The target was a DUF4326 domain-containing protein.

Target sequence: MSKPVRVQLKRTKGWKMPPNTVKVDRSTKWGNPFTASGCREAGYYGSDAAINARCVDAFSVWLGPSWRCNWDGPASEAARALILSDIAKLRGKNLACWCKPGDPCHADVLLEIANSGEQS

Starting nanobody sequence: EVQLLESGGGEVQPGGSLRLSCAASGFTFSDYYMSWYRQAPGKQREWVSVIDDEGDTAYAESVKGRFTISRDNAKNTLYLQMSSLRAEDTAVYYCAKFSLDHFLEDVYWGQGTLVTVKP

Here is the predicted structure of the unmutated complex.
């Protein structure tokens, strides 16, 4: 298998990080700054799954070329630059986060960006 | 109470060097991302550099290769080593802390320190 995948982090006894895998949860710079609480405070309603999907979509748009339209600001620019300066280091690596398989996850956004330009 | 105090600014000739410091208190310094910003007269404040809680860094293109951000968590101090200074680097430089959770709303700023690069 040549395509890197998302891996679920676990706290179960004996679980270990697979080789060639990078942790991208919120303890790292790769974490999604668009939180469920922030989305709800902005007045968006819905199930936890719908809110999570919106947060992941916001992350995807924020890392894309039109980010200034909605997210221009000094902290936004700094946080985005930190991710994009190092995103090439994620190429070809599995990305580990706490999200359950099948749930929307920012790791999928990172996988797409890190691998998109060189996987055709 | 969060306090950020910048120092080290001054006048310097083009090509010169300065080291800025930011003394931090009132929060757990090692848990936060820290940044430098600058504002030239009549212009909007612009981002210069960021360092995360694990020491990874990023720089604006206009300063990449000339400025180095660093932190000393034992001293609660952020640094900016500036070299090869140019007239366009003249600005008030601000230290800032922020949280990723609310990065659009929660930037805490210092008072600033003036850097003047004389022609």
């Amino acid at each position: 298998m040549s395509k890197p995948v998302r891996v679920q982090l676990k706290r179960t006894k004996g679980w270990k990080m697979p080789p060639n895998t990078v942790k991208v949860d919120r303890s790292t710079k790769w974490g999604n700054p668009f939180t469920a609480s922030g989305c709800r405070e902005a007045g968006y309603y819905g199930s936890d799954a719908a809110i999570n999907a919106r947060c992941v979509d916001a992350f995807s748009v924020w890392l894309g070329p039109s980010w200034r339209c909605n997210w221009d600001g000094p902290a936004s620019e700094a946080a985005r630059a930190l991710i994009l300066s190092d995103i090439a280091k994620l190429r070809g690596k599995n990305l580990a986060c706490w999200c359950k398989p099948g749930d929307p996850c920012h790791a999928d956004v990172l996988l797409e960006i890190a691998n998109s330009g060189e996987q055709s | 109470e969060v306090q950020l105090l910048e120092s080290g600014g001054g006048e310097v000739q083009p090509g010169g060097s300065l080291r800025l410091s930011c003394a931090a208190s009132g929060f757990t310094f090692s848990d936060y991302y820290m940044s430098w910003y600058r504002q030239a007269p009549g212009k909007q404040r612009e981002w210069v550099s960021v360092i995360d809680d694990e020491g990874d860094t990023a720089y604006a293109e206009s300063v990449k290769g000339r400025f180095t951000i660093s932190r000393d968590n034992a001293k609660n101090t952020l640094y900016l080593q500036m070299s090869s200074l140019r007239a366009e680097d003249t600005a008030v430089y601000y230290c800032a802390k922020f949280s990723l959770d609310h990065f659009l709303e929660d930037v805490y700023w210092g008072q600033g320190t003036l850097v003047t690069v004389k022609p």

All structures and effects on binding were predicted by computer, and none was measured.

## Candidate 1

D to Y at position 56 and F to E at position 103 came out behind the starting design, the first template, in the prediction. The binder's D56, in CDR2, had formed a salt bridge with target K29. Its F103, in CDR3, had rested against target P33, F34, W62, A75 and S76. The candidate could not be placed reliably, but a carboxylate would probably suit that largely nonpolar patch poorly.

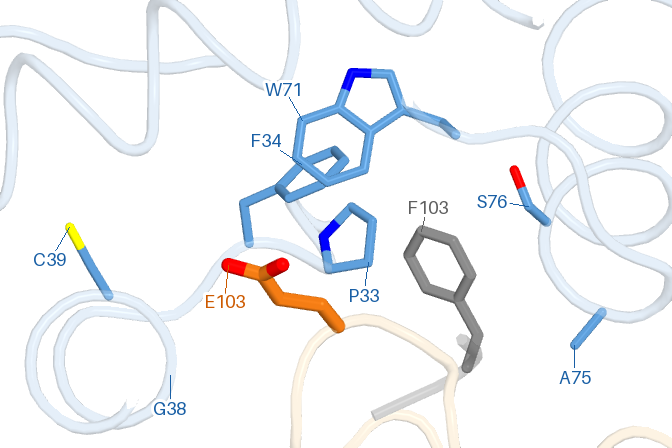
F to E at position 103, overlaid on the template's pose, with the old side chain gray, the new one orange and target residues such as P33 and F34 blue. Throughout, dashed lines are the polar contacts of just the one model drawn; the text goes by what most predictions agree on, which may be fewer bonds.

## Candidate 2

With F to V at position 98 and V to Y at position 107, the design fell behind the template. Both CDR3 residues had touched target A75, and binder F98 also reached target A78. No dependable pose emerged. Shrinking one side chain while enlarging the other may have spoiled the fit against these small helix residues.

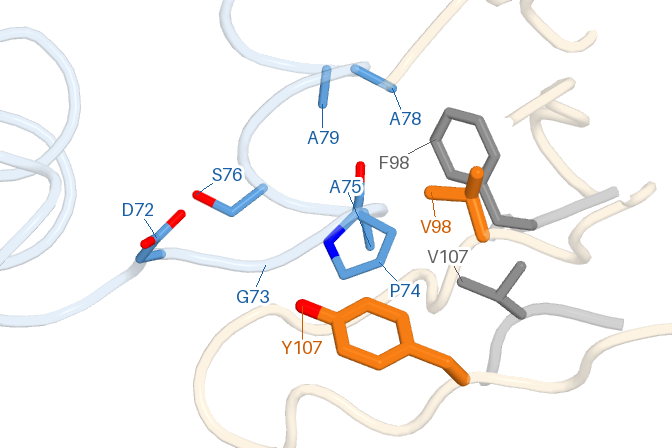
F to V at position 98 and V to Y at position 107, near target P74, A75 and A78.

## Candidate 3

The prediction put V to T at position 50, paired with D to Y at position 56, behind the template. In CDR2, V50 had made nonpolar contact with target A78 and L82. Threonine is similar in size but brings a hydroxyl, and tyrosine cannot keep the salt bridge to target K29. Either could have mattered, though the new contacts were uncertain.

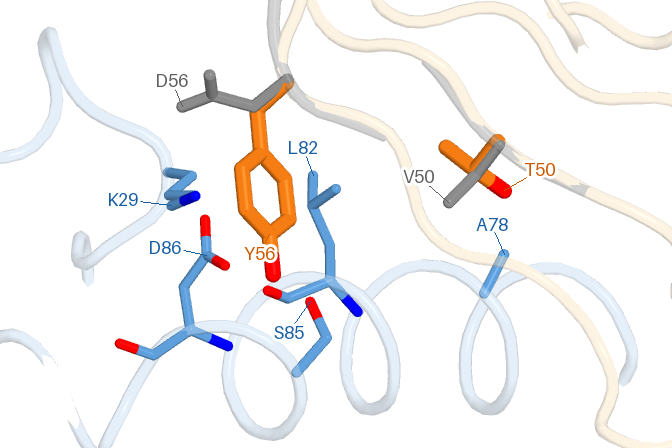
V to T at position 50 and D to Y at position 56, overlaid on the template's pose near target K29, A78 and L82.

## Candidate 4

Y to V at position 33 and F to W at position 98 came out behind. The binder's Y33, in CDR1, had leaned on target K29 and L82, and its F98 on target A75 and A78. Valine may have been too short or tryptophan too bulky, but there was no trustworthy pose to check.

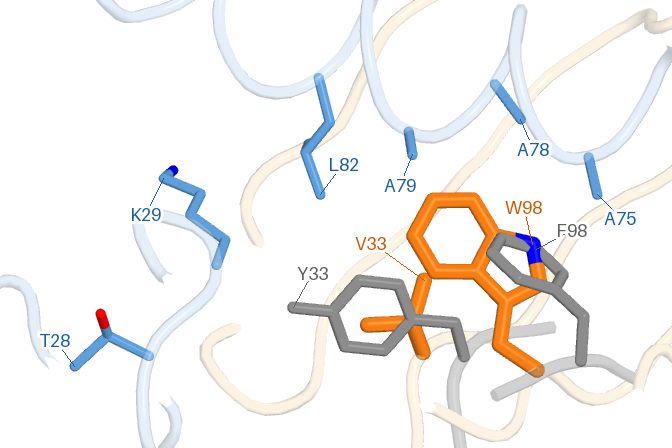
Y to V at position 33 and F to W at position 98, near target K29, A75, A78 and L82.

## Candidate 5

Substituting S to R at position 35 and L to M at position 100 left the design behind the template. S35, in CDR1, had lacked a steady partner, and L100, in CDR3, had only grazed target P33 and A79. The candidate's placement was unresolved, and these sparse contacts did not explain the result.

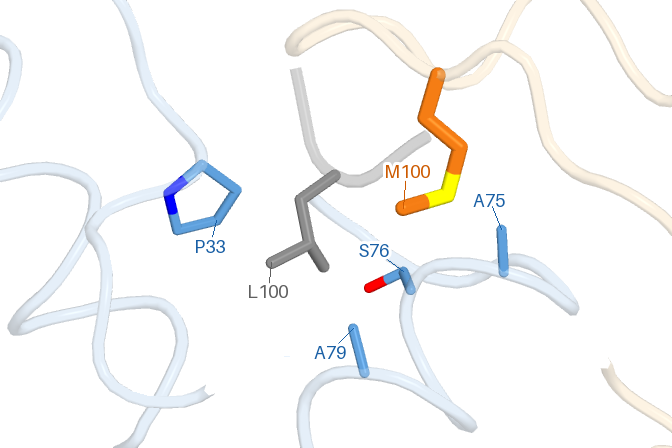
L to M at position 100, overlaid on the template's pose near target P33 and A79.

## Candidate 6

D to N at position 52 and L to F at position 104 came out far ahead in the prediction. In CDR2, D52 had only brushed target K29 and L82, whereas the neutral N52 settled against L82. In CDR3, L104 had touched target W71, while F104 lay against target F34 and S76. Removing a charge beside a leucine and bringing an aromatic ring to another ring could both have helped, although their effects were not separated. Both substitutions were carried into the new template.

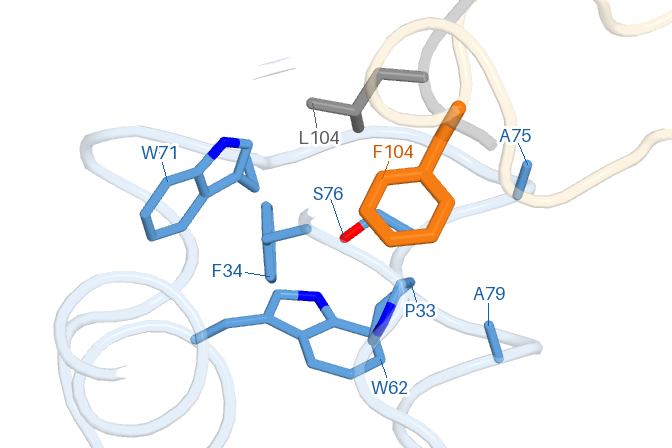
L to F at position 104, near target F34, W62, W71 and S76.

## Candidate 7

D to F at position 56, with F to L at position 104, finished far behind the new template. Binder D56 had lain against target K29 and L82, and binder F104 against target F34 and S76. No reliable pose was found. The result fitted a role for the ring at 104, but losing the acid beside target K29 may also have hurt.

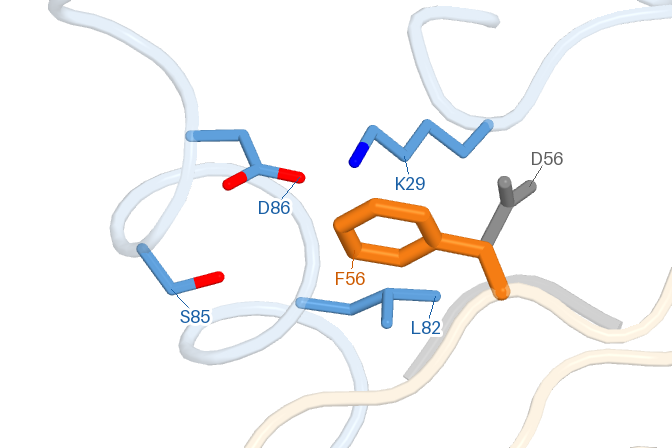
D to F at position 56, overlaid on the template's pose near target K29, L82 and D86.

## Candidate 8

The prediction placed F to Q at position 103 and V to W at position 107 far behind. In this template, binder F103 had no lasting contact, while binder V107 sat against target P74 and A75. Tryptophan may have crowded that end of the target helix, although the candidate's own contacts could not be established.

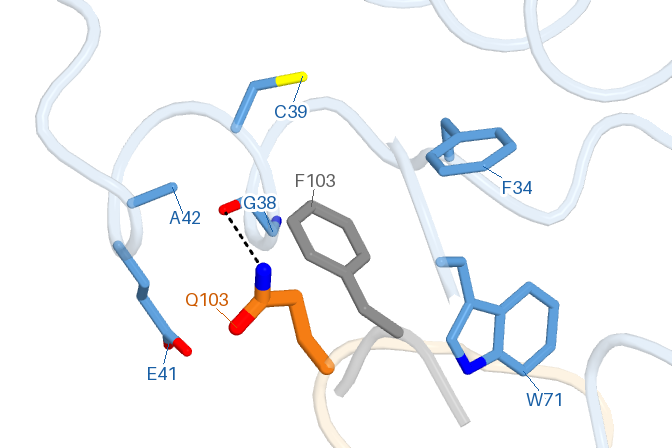
F to Q at position 103, near target F34, C39, E41 and W71.

## Candidate 9

F to I at position 98 and F to Y at position 104 came out behind. Binder F98 had covered target A75, A78 and A79, but isoleucine reached only A75. Binder Y104 gave up target F34 and S76 for a hydrogen bond to target E41. The pose shifted, and binder H102 gained a backbone hydrogen bond with target P33 and contact with target F34 and W71. These gains apparently did not repay the lost packing.

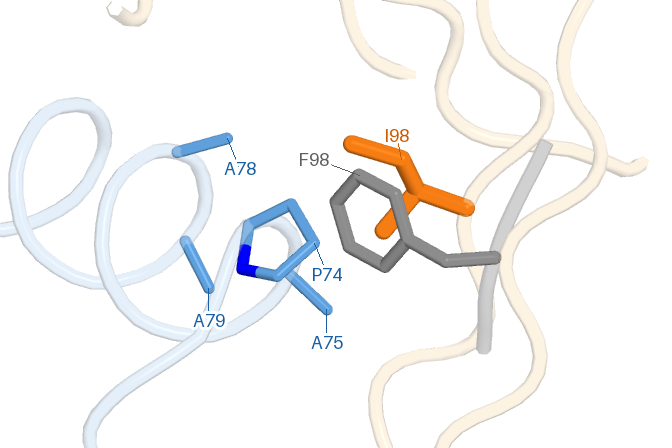
F to I at position 98, near target A75, A78 and A79.

## Candidate 10

Combining H to F at position 102 with F to S at position 104 put the design behind the template. The pose moved, and binder position 102, previously without a steady partner, met target P33, F34, W62, A75, S76 and A79, with a backbone hydrogen bond to P33. Binder D101 gained a hydrogen bond to target T35, and binder F103 reached target C39. The small S104, however, only skimmed target G38 and E41. A ring supplied from 102 seemingly did not replace the one at 104.

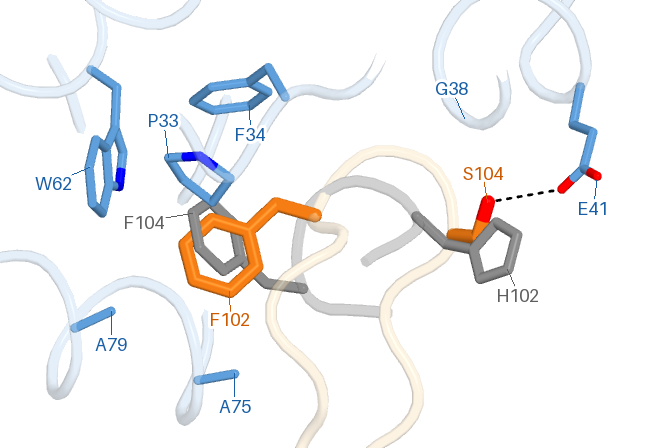
H to F at position 102 and F to S at position 104, with the template overlaid on the new pose near target P33, F34, E41 and W62.

## Candidate 11

V to G at position 50 and F to Y at position 103 landed far behind in the prediction. Glycine removed the side chain that had met target A78 and L82, whereas binder F103 had no stable contact to lose. A gap against the target helix was a plausible cause, but the complex could not be modelled with confidence.

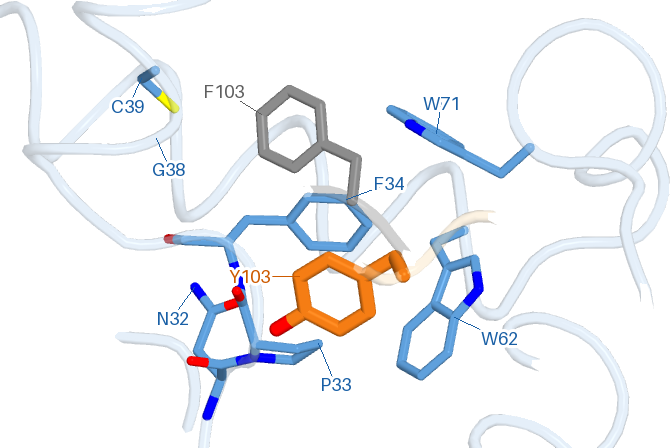
F to Y at position 103, overlaid on the template's pose near target P33, F34 and W71.

## Candidate 12

With H to K at position 102 and F to I at position 103, the design came out ahead. Neither old residue had held a steady contact, and binder K102 made none either. Binder I103 nestled against target P33, W62, A75, S76 and A79 and formed a backbone-to-backbone hydrogen bond with S76. The smaller, branched side chain may have fitted this patch better than a ring, though a contribution from the lysine could not be excluded. Both substitutions joined the template.

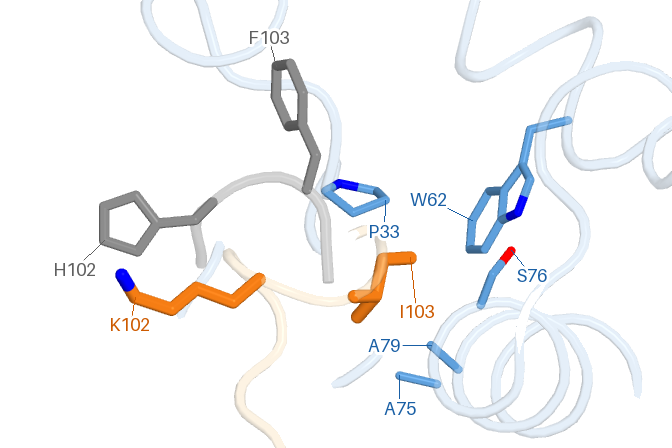
H to K at position 102 and F to I at position 103, with the previous template overlaid on the new pose near target P33, W62 and S76.

## Candidate 13

N to D at position 52 and L to H at position 100 fell behind the updated template. Binder D52 kept contact with target L82 and gained a salt bridge to target K29, but sat near the like-charged target D86. Binder H100 traded packing against target G31 and P33 for a hydrogen bond to the backbone of target R26.

Elsewhere, binder D56 lost its packing against target K29, touched target D86 and formed a salt bridge with target K89. The backbone of binder T57 hydrogen-bonded to target S85, and binder F104 lost target W62. Charge repulsion and lost packing may have outweighed the new polar bonds.

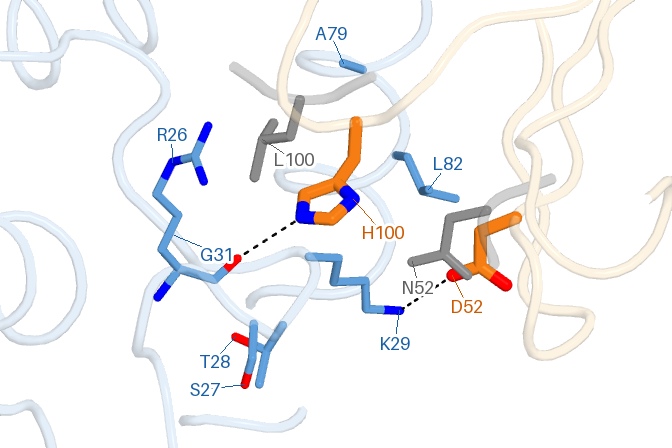
N to D at position 52 and L to H at position 100, near target R26, K29, G31 and L82.

## Candidate 14

The candidate carrying A to F at position 58 and D to V at position 101 came out far behind. In CDR2, A58 had fitted against target A81 and L82, while D101, in CDR3, had no regular partner. No convincing pose resulted, perhaps because a phenyl ring was too large for a space that suited a methyl group.

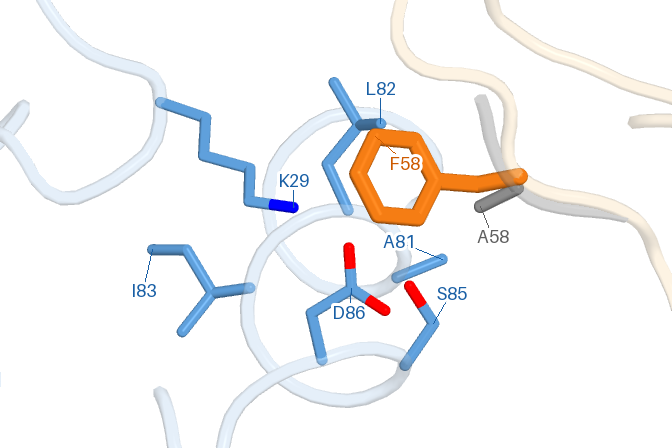
A to F at position 58, overlaid on the template's pose near target A81, L82 and S85.

## Candidate 15

S to V at position 35 and F to I at position 104 ended far behind in the prediction. Binder V35 made fuller contact with target A78 than serine had, and binder F98 gained target A79. However, binder F104 had spanned target P33, F34, W62, W71 and S76, and isoleucine kept only W71. Binder I103 lost target A79 and its hydrogen bond with target S76, and binder L100 lost target G31. This suggested that the ring also helped seat the surrounding loop.

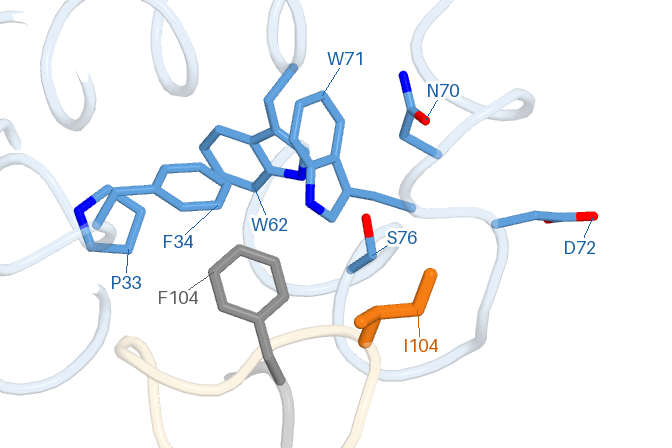
F to I at position 104, near target P33, F34, W62 and W71.

## Candidate 16

The prediction put E to R at position 54 and F to I at position 98 far behind. In CDR2, E54 had only grazed target S27 and T28, and arginine gained a hydrogen bond to the S27 backbone. Binder I98 kept target A75 but lost A78, and binder L100 lost target G31. As in candidate 9, isoleucine covered less of the helix, which may have been the greater cost.

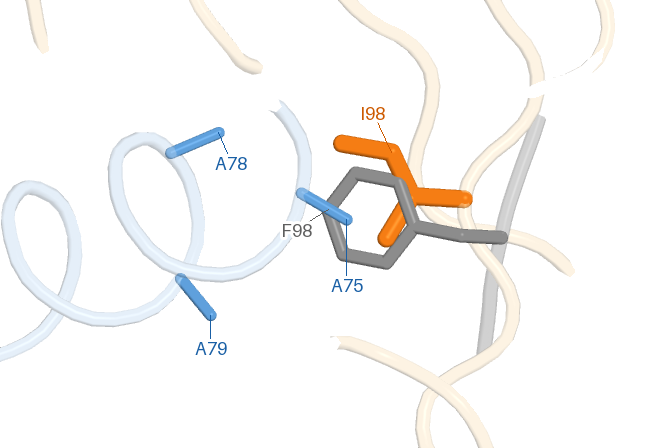
F to I at position 98, beside target A75, A78 and A79.

## Candidate 17

A to V at position 58, together with F to L at position 104, came out far behind. Valine added bulk where alanine had met target A81 and L82. Leucine removed the ring that had lain among target F34, W62 and W71. Either might have disturbed the fit, and the predicted placement was too uncertain to say which.

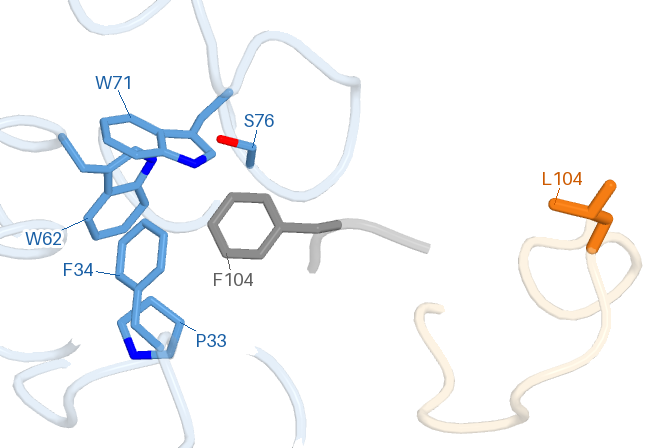
F to L at position 104, overlaid on the template's pose near target F34, W62 and W71.

## Candidate 18

E to Y at position 54 and L to K at position 100 came out about level with the template, which was retained. Binder position 54 stayed peripheral, just brushing target S27. Binder K100 left target G31 and P33 for glancing contact with target R26, S27 and T28. The leucine's packing therefore seemed dispensable, and its loss alone was unlikely to explain earlier setbacks.

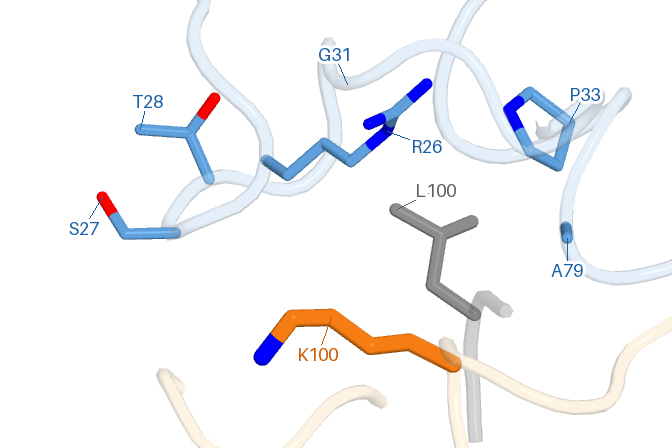
L to K at position 100, near target R26, S27, T28, G31 and P33.

## Candidate 19

With E to D at position 54 and F to N at position 104, the design fell far behind. The first substitution shortened a side chain that had scarcely reached target S27 and T28. The second offered a small polar amide to the target's aromatic patch and seemed the likelier cause, although no pose was firm enough to show it.

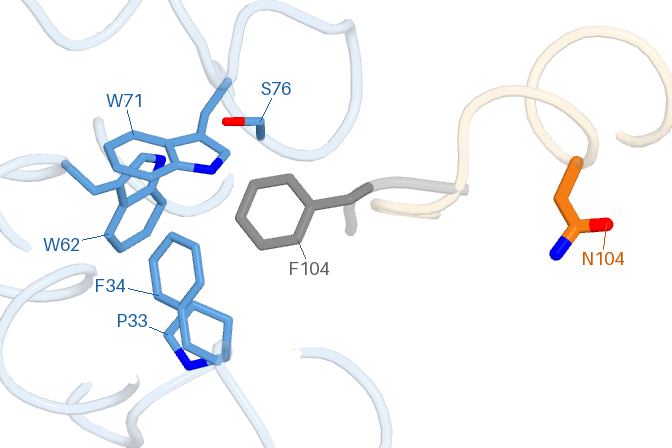
F to N at position 104, overlaid on the template's pose near target P33, F34, W62 and W71.

## The final design

Candidate 12 was the best overall, far ahead of the start in the prediction and with a confidently modelled interface. It carried D to N at position 52, H to K at position 102, F to I at position 103 and L to F at position 104.

Final sequence: EVQLLESGGGEVQPGGSLRLSCAASGFTFSDYYMSWYRQAPGKQREWVSVINDEGDTAYAESVKGRFTISRDNAKNTLYLQMSSLRAEDTAVYYCAKFSLDKIFEDVYWGQGTLVTVKP

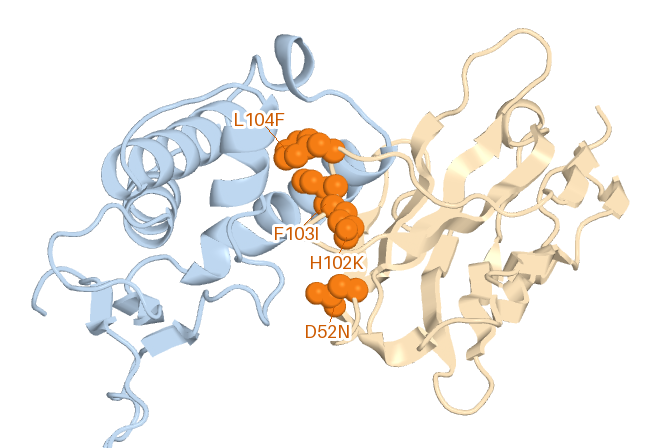
The final complex, with the target pale blue, the binder pale orange and the side chains that differ from the start as orange spheres.

## What the predictions favored

The predictions favored close nonpolar packing on adjoining parts of the target, although the preference at each position was inferred from paired substitutions. The patch around target P33, F34, W62, W71 and S76 was best served by phenylalanine at binder position 104, beside a branched isoleucine at 103. Every candidate that replaced F104, whether with L, I, Y, S or N, came out behind.

Along the target helix from P74 to L82, the favored binder had aromatic Y33 and F98, compact V50 and V107, a small A58 and a neutral N52. Its framework residues Y37, W47 and W109 also lined this helix but were never varied. Binder D56 supplied a salt bridge to target K29, while binder positions 54 and 100 appeared more tolerant of change.

The predictions argued against extra bulk at binder positions 58 and 107, glycine or threonine at 50, an aromatic residue at 56, and V, I or W at 98. New hydrogen bonds and salt bridges did not bring a candidate out ahead when packing at 98 or 104 was lost along the way.